Interviewer: The target is adenosylmethionine decarboxylase.

Target sequence: MNVMPANPILDSNTFGMEVVLDLYDCNPETIRSKEKLQEYTRELCQVIEMTPYGAPFAERFGLNEAKTAGYSIVQLIETSSITGHFSEEWNSAYINIFSCREFDPEQAAEFSKNFFEANRVETTLHVRK

Starting minibinder: MGEYGLPEDFFRRYPDIGAGFERIARIVLEHNAEEGIPPDRARAMAQQVLRAFYVPFRSLVAD

Predicted structure:
Amino acid sequence: MNVMPANPILDSNTFGMEVVLDLYDCNPETIRSKEKLQEYTRELCQVIEMTPYGAPFAERFGLNEAKTAGYSIVQLIETSSITGHFSEEWNSAYINIFSCREFDPEQAAEFSKNFFEANRVETTLHVRK
Amino acid sequence: MGEYGLPEDFFRRYPDIGAGFERIARIVLEHNAEEGIPPDRARAMAQQVLRAFYVPFRSLVAD
């Protein structure tokens, strides 16, 4: 049984949390692979200990502009979501994890950085009230 | 896109992005309908998803 954290991010006065991950210098083959992106969403759900709701979406769009061209991902979770967009021009990823349940933002960031072999991850936490 | 509280002028300027957002909204609504979720809850989920997408696209085209 897991021990509850001494200083939880969420309490009775918070609606949920949103973690934004900006990844840079990602592996270009990984961010261009529908199958790898679907694998990423499945594995991220395991990392944040959440059950996916429905199949992962991964489709390319934003194609009229080089800087926006790339895959977008969506994985719905019962009360949560994982979304992301990948820039093929910049080899960057912009991932958003929203949850009404607490998860470890640093663990999600480290997993994502390793999965995409990024040089840098910038993590922003928003606590939603 | 105005029904989700997103700026219509952005999607007029970038209609290919707007088309993608409409596909995502349809996927979210269809998944929820298949699972028996009431339509107003499905629309709320779609709104949340689309707002999360809007942020990176806005940043990518604004700069």

Designer: Every structure here, and every gain, loss or tie, is computed rather than measured.

Interviewer: What does D16M do in the binder's second helix?

Designer: D16 rests against target N64 and hydrogen-bonds to its backbone. Methionine underperforms in silico, so the start remains the working design. The variant has no reliable pose to inspect, but a methionine side chain cannot make that bond, which may explain the loss.

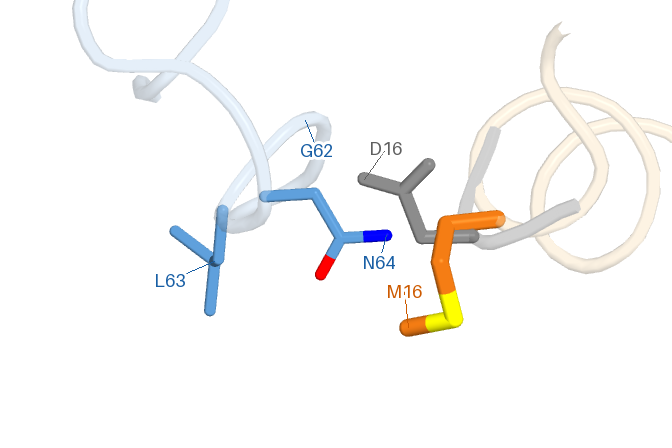
D16M near target G62, L63 and N64, with the old side chain gray, the new one orange and target residues blue. The close-ups each come from a single predicted structure, whose polar contacts are dashed; the discussion ignores those that don't recur across predictions.

Interviewer: And E35Q, farther along that helix?

Designer: E35 lies against target Y53. The change is predicted to be neutral and is set aside. Glutamine keeps the contact, and the backbone of binder H31 gains a hydrogen bond to the same tyrosine. The negative charge seems dispensable.

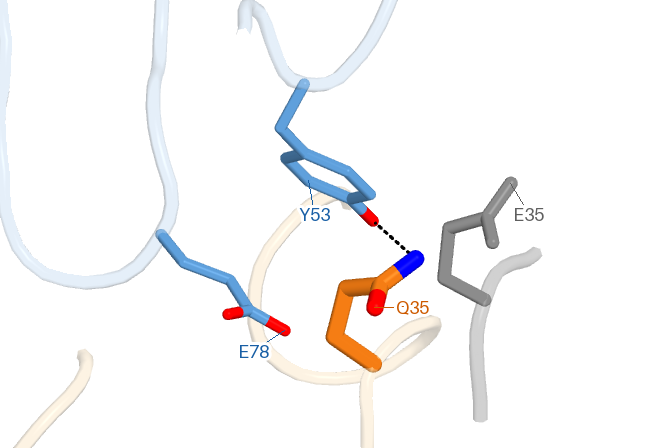
E35Q beside target Y53 and E78.

Interviewer: What about H31V, one turn back?

Designer: H31 only grazes target Y53, G54 and A55. Valine is expected to enhance affinity and enters the working design. It packs against target Y53 and L76, while binder I24 reaches target V74 and hydrogen bonds appear elsewhere. A compact, nonpolar side chain probably suits this hydrophobic patch better.

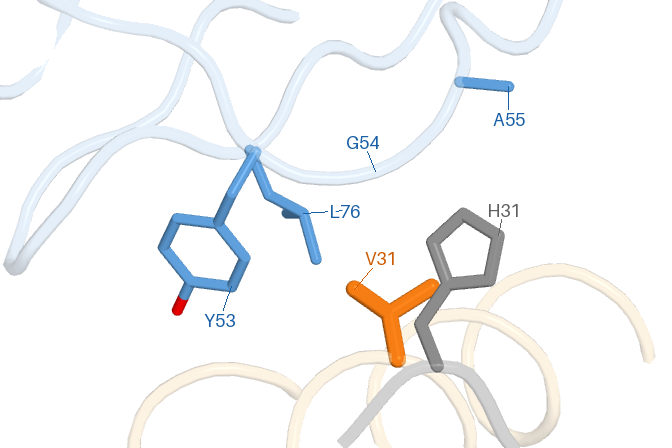
H31V with target Y53, G54, A55 and L76.

Interviewer: How does P56R fare in the third helix?

Designer: P56 touches target Y94. The predicted effect is positive, and the change is kept. Arginine retains that contact and adds a salt bridge to D22 on a target strand; binder R23 also pairs with target E59. Charge pairing plausibly helps, as may removing a proline from a helix.

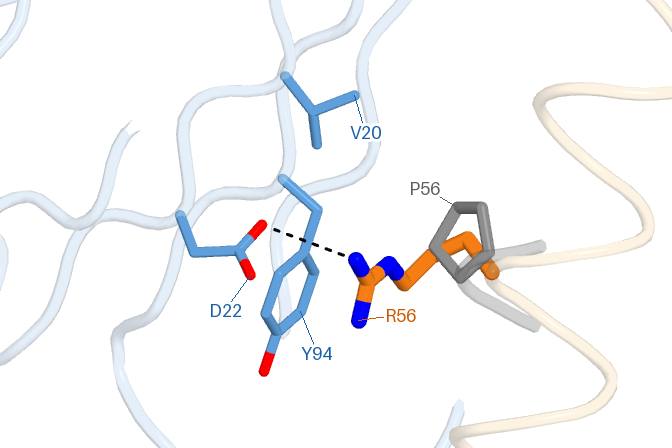
P56R with target V20, D22 and Y94.

Interviewer: What happens with M45Q+F57L, both in that helix?

Designer: M45 contacts target L76, T79 and S80, and binder F57 contacts target F61, T68 and H85. The pair ties with the working design in silico and is dropped. Glutamine still touches target L76 and hydrogen-bonds to target Y53 and the S80 backbone, while leucine keeps the phenylalanine's partners. Both may be tolerated, or their effects may cancel.

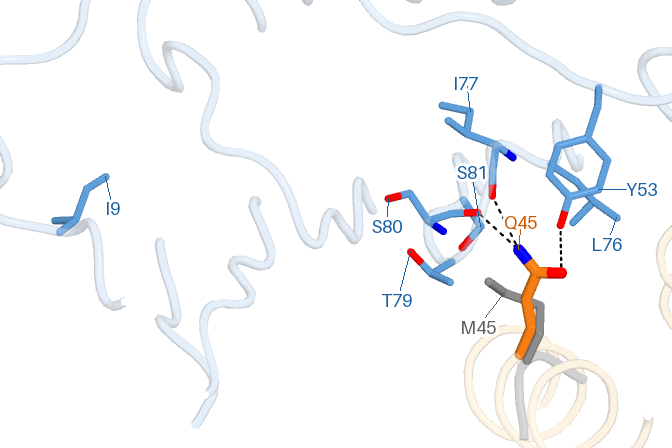
M45Q with target residues including Y53, L76 and S80.

Interviewer: And R41L, earlier in the third helix?

Designer: R41 has no lasting contact with the target. Affinity is expected to stay about level, so arginine remains. Leucine merely brushes target loop residues A6 and N7, probably too lightly to matter.

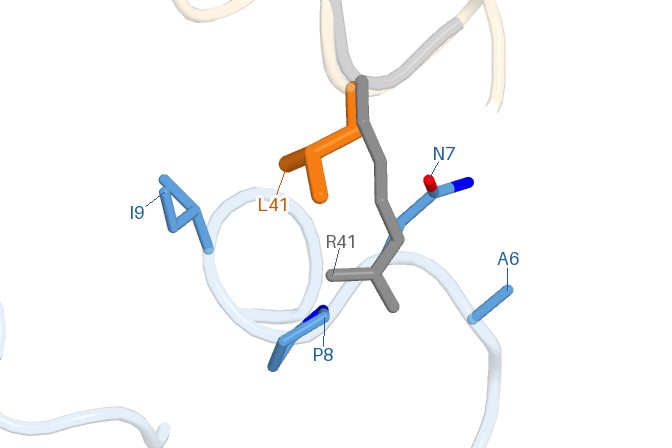
R41L near target A6, N7, P8 and I9.

Interviewer: What does a round with E35R+D63R show?

Designer: E35 sits on target Y53, and D63, at the binder's tail, scarcely reaches target K67. This variant is more likely to bind, by the model, and both changes carry forward. R35 stays on the tyrosine, while R63 lies against target W90 and hydrogen-bonds to target Y94. The new contacts point to the tail, though this round cannot separate the two.

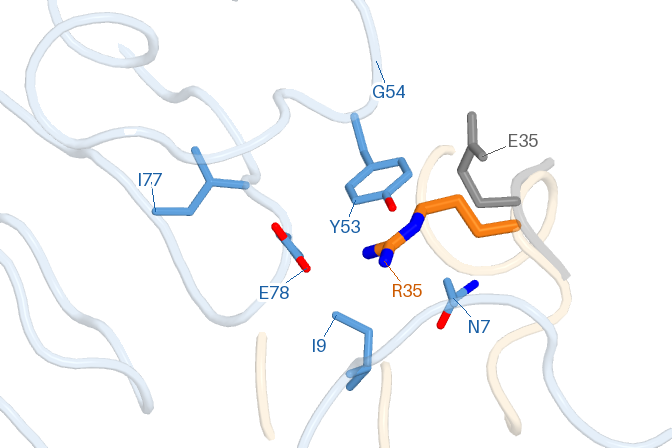
E35R with target residues including Y53 and E78.

Interviewer: How about R56F+L60M in the third helix?

Designer: R56 pairs with target D22 and touches target Y94; L60 meets target T68, W90 and Y94. The combination is predicted to be deleterious and is discarded. Phenylalanine spreads over target T83 to H85 and Y94 to N96, and methionine meets target T68 and H85. The added packing may not repay the lost salt bridge, but either change could be responsible.

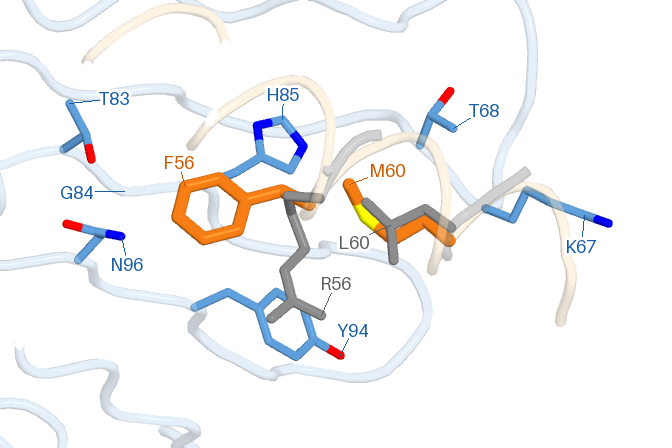
R56F+L60M with target residues including T68, H85, Y94 and N96.

Interviewer: What comes of two aromatics, R35W+A52Y?

Designer: R35 leans on target Y53, and A52, in the third helix, skims target T83, N96 and F98. The predicted effect is negative, so neither is kept. Tryptophan stays on target Y53, and the new tyrosine contacts target T83, G84 and N96 and bonds to the Y94 backbone. Binder R56 loses its salt bridge, perhaps crowded by the tyrosine, although neither change is tested alone.

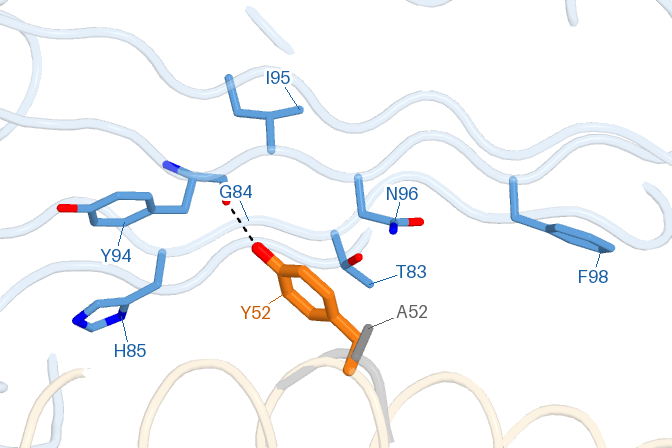
A52Y with target residues including T83, G84, Y94 and N96.

Interviewer: And the binder's F57V?

Designer: That ring nestles against target F61, T68 and H85. Valine is expected to reduce affinity, and phenylalanine stays. Only a faint contact with target T68 survives, and binder I24 loses target V74. Since leucine kept the ring's partners, valine is probably too short.

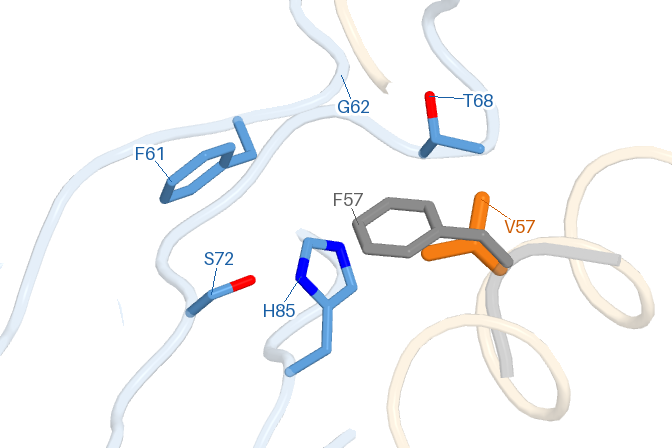
Binder F57V with target F61, G62, T68, S72 and H85.

Interviewer: What does I24W do in the second helix?

Designer: I24 sits on the target's strand residues F57, F61 and V74. The variant is far less likely to bind, by the model, and is rejected. Tryptophan contacts target F57, S72 and V74 but loses F61, and binder D16 loses its bond to target N64. The bulky ring may disturb a close fit, with effects reaching along the helix.

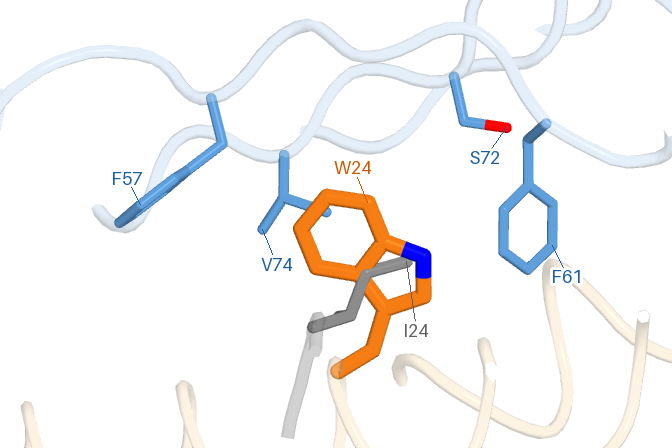
I24W among target F57, F61, S72 and V74.

Interviewer: Back at position 16, what about D16H?

Designer: Aspartate both touches target N64 and bonds to its backbone. Histidine underperforms the working design in silico, so aspartate stays. The contact persists but the hydrogen bond goes. Together with the methionine result, this suggests that the bond matters more than filling the space.

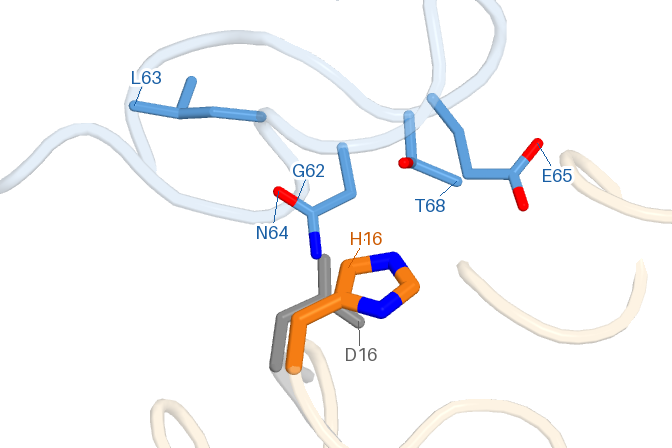
D16H near target G62, L63, N64, E65 and T68.

Interviewer: How does I17K+R56K compare?

Designer: I17, in the second helix, lightly touches target G62 and T68, while R56 engages target D22 and Y94. The pair is expected to reduce affinity and is left out. K17 gains a salt bridge to target E65 and a hydrogen bond to target T68. K56 meets target G84, Y94 and N96 but does not pair with D22. That bridge is again a suspect, though binder D16 also ends up near the like-charged target E65.

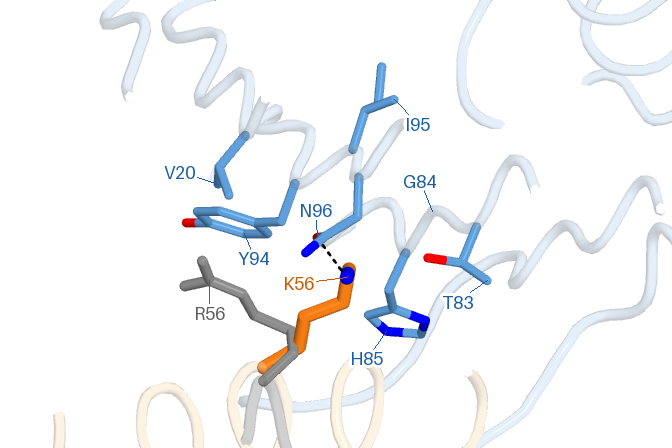
R56K with target residues including G84, Y94 and N96.

Interviewer: And R63I at the tail?

Designer: R63 contacts target W90 and hydrogen-bonds to target Y94. The predicted effect is neutral, and arginine is retained. Isoleucine keeps only the tryptophan contact, so the hydrogen bond appears optional. Packing there, or simply being rid of aspartate, may be what counts.

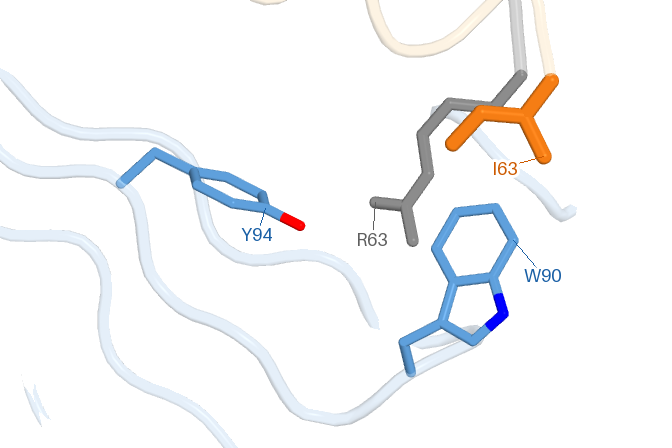
R63I beside target W90 and Y94.

Interviewer: What about R23N in the second helix?

Designer: R23 forms a salt bridge with target E59. The variant is about as likely to bind, by the model, and is not adopted. Asparagine gives up the bridge and just brushes target F57, while binder D16 and I17 gain contacts with target G62 and T68, respectively. Either this bridge contributes little or those contacts compensate.

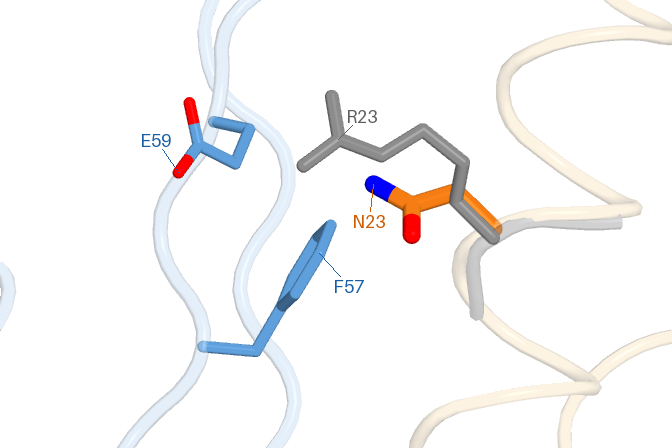
R23N near target F57 and E59.

Interviewer: What happens when R35E restores the glutamate?

Designer: R35 rests on target Y53. The reversal makes no real difference in silico, so the working design keeps arginine. Glutamate touches the same tyrosine. Charge here seems unimportant, which suggests D63R supplied the gain of the earlier pair.

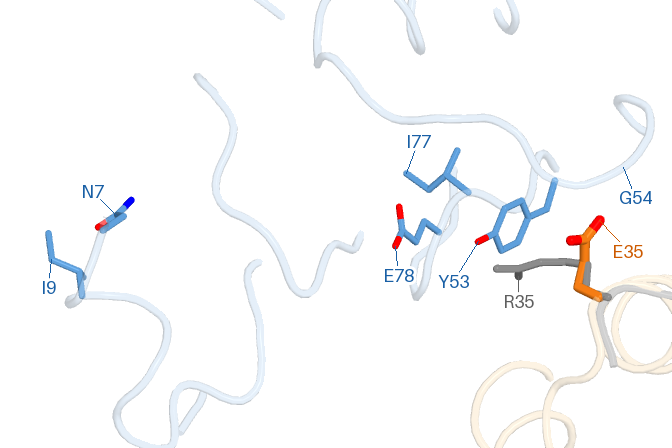
R35E with target residues including Y53 and E78.

Interviewer: And I27H, in the middle of that helix?

Designer: I27 packs against target F57. Histidine is predicted to be beneficial and joins the working design. It keeps that contact, adds target A55 and hydrogen-bonds to its backbone. Binder R23 also gains a bond to the target R60 backbone. A ring that can both pack and hydrogen-bond probably suits this junction of loop and strand.

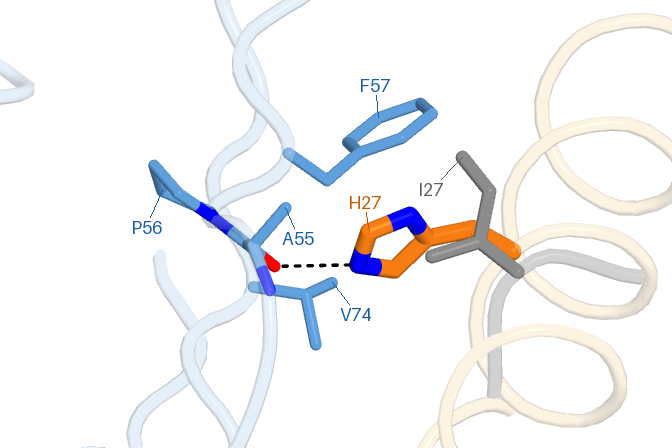
I27H with target A55, P56, F57 and V74.

Interviewer: Which design ranks highest overall?

Designer: The one carrying I27H+H31V+E35R+P56R+D63R. It far outperforms the start in silico, and its interface is confidently predicted.

Its sequence: MGEYGLPEDFFRRYPDIGAGFERIARHVLEVNAERGIPPDRARAMAQQVLRAFYVRFRSLVAR

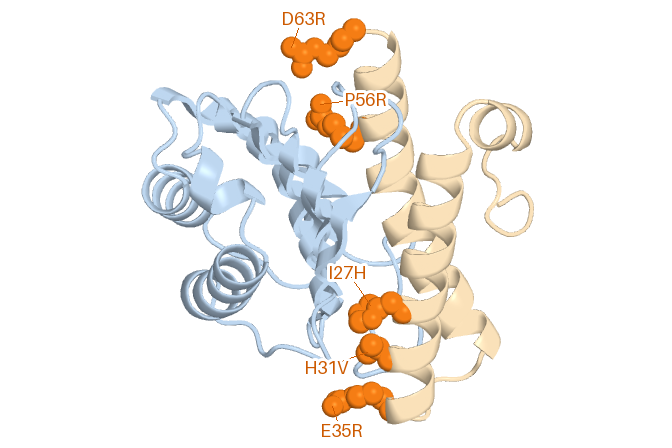
The final complex, with the target pale blue, the binder pale orange and side chains that differ from the start as orange spheres.

Interviewer: So what does this target want from a binder?

Designer: The predictions favor well-sized hydrophobic side chains over the target's strands: isoleucine at binder position 24 against target F57, F61 and V74, valine at 31 against target Y53 and L76, and phenylalanine, or possibly leucine, at 57. Binder F21, V28, V49 and F53 fill out that surface but are never varied.

Around it, they favor specific polar contacts: aspartate at binder position 16 and histidine at 27 for the backbone of target loops, and arginine at 56 for target D22. At binder position 63, arginine or isoleucine can cover target W90, while binder positions 23, 35 and 41 look more forgiving.

They disfavor tryptophan at binder position 24 most strongly, along with valine at 57, methionine or histidine at 16, and the combinations that break the bridge to target D22, even when these add contacts elsewhere.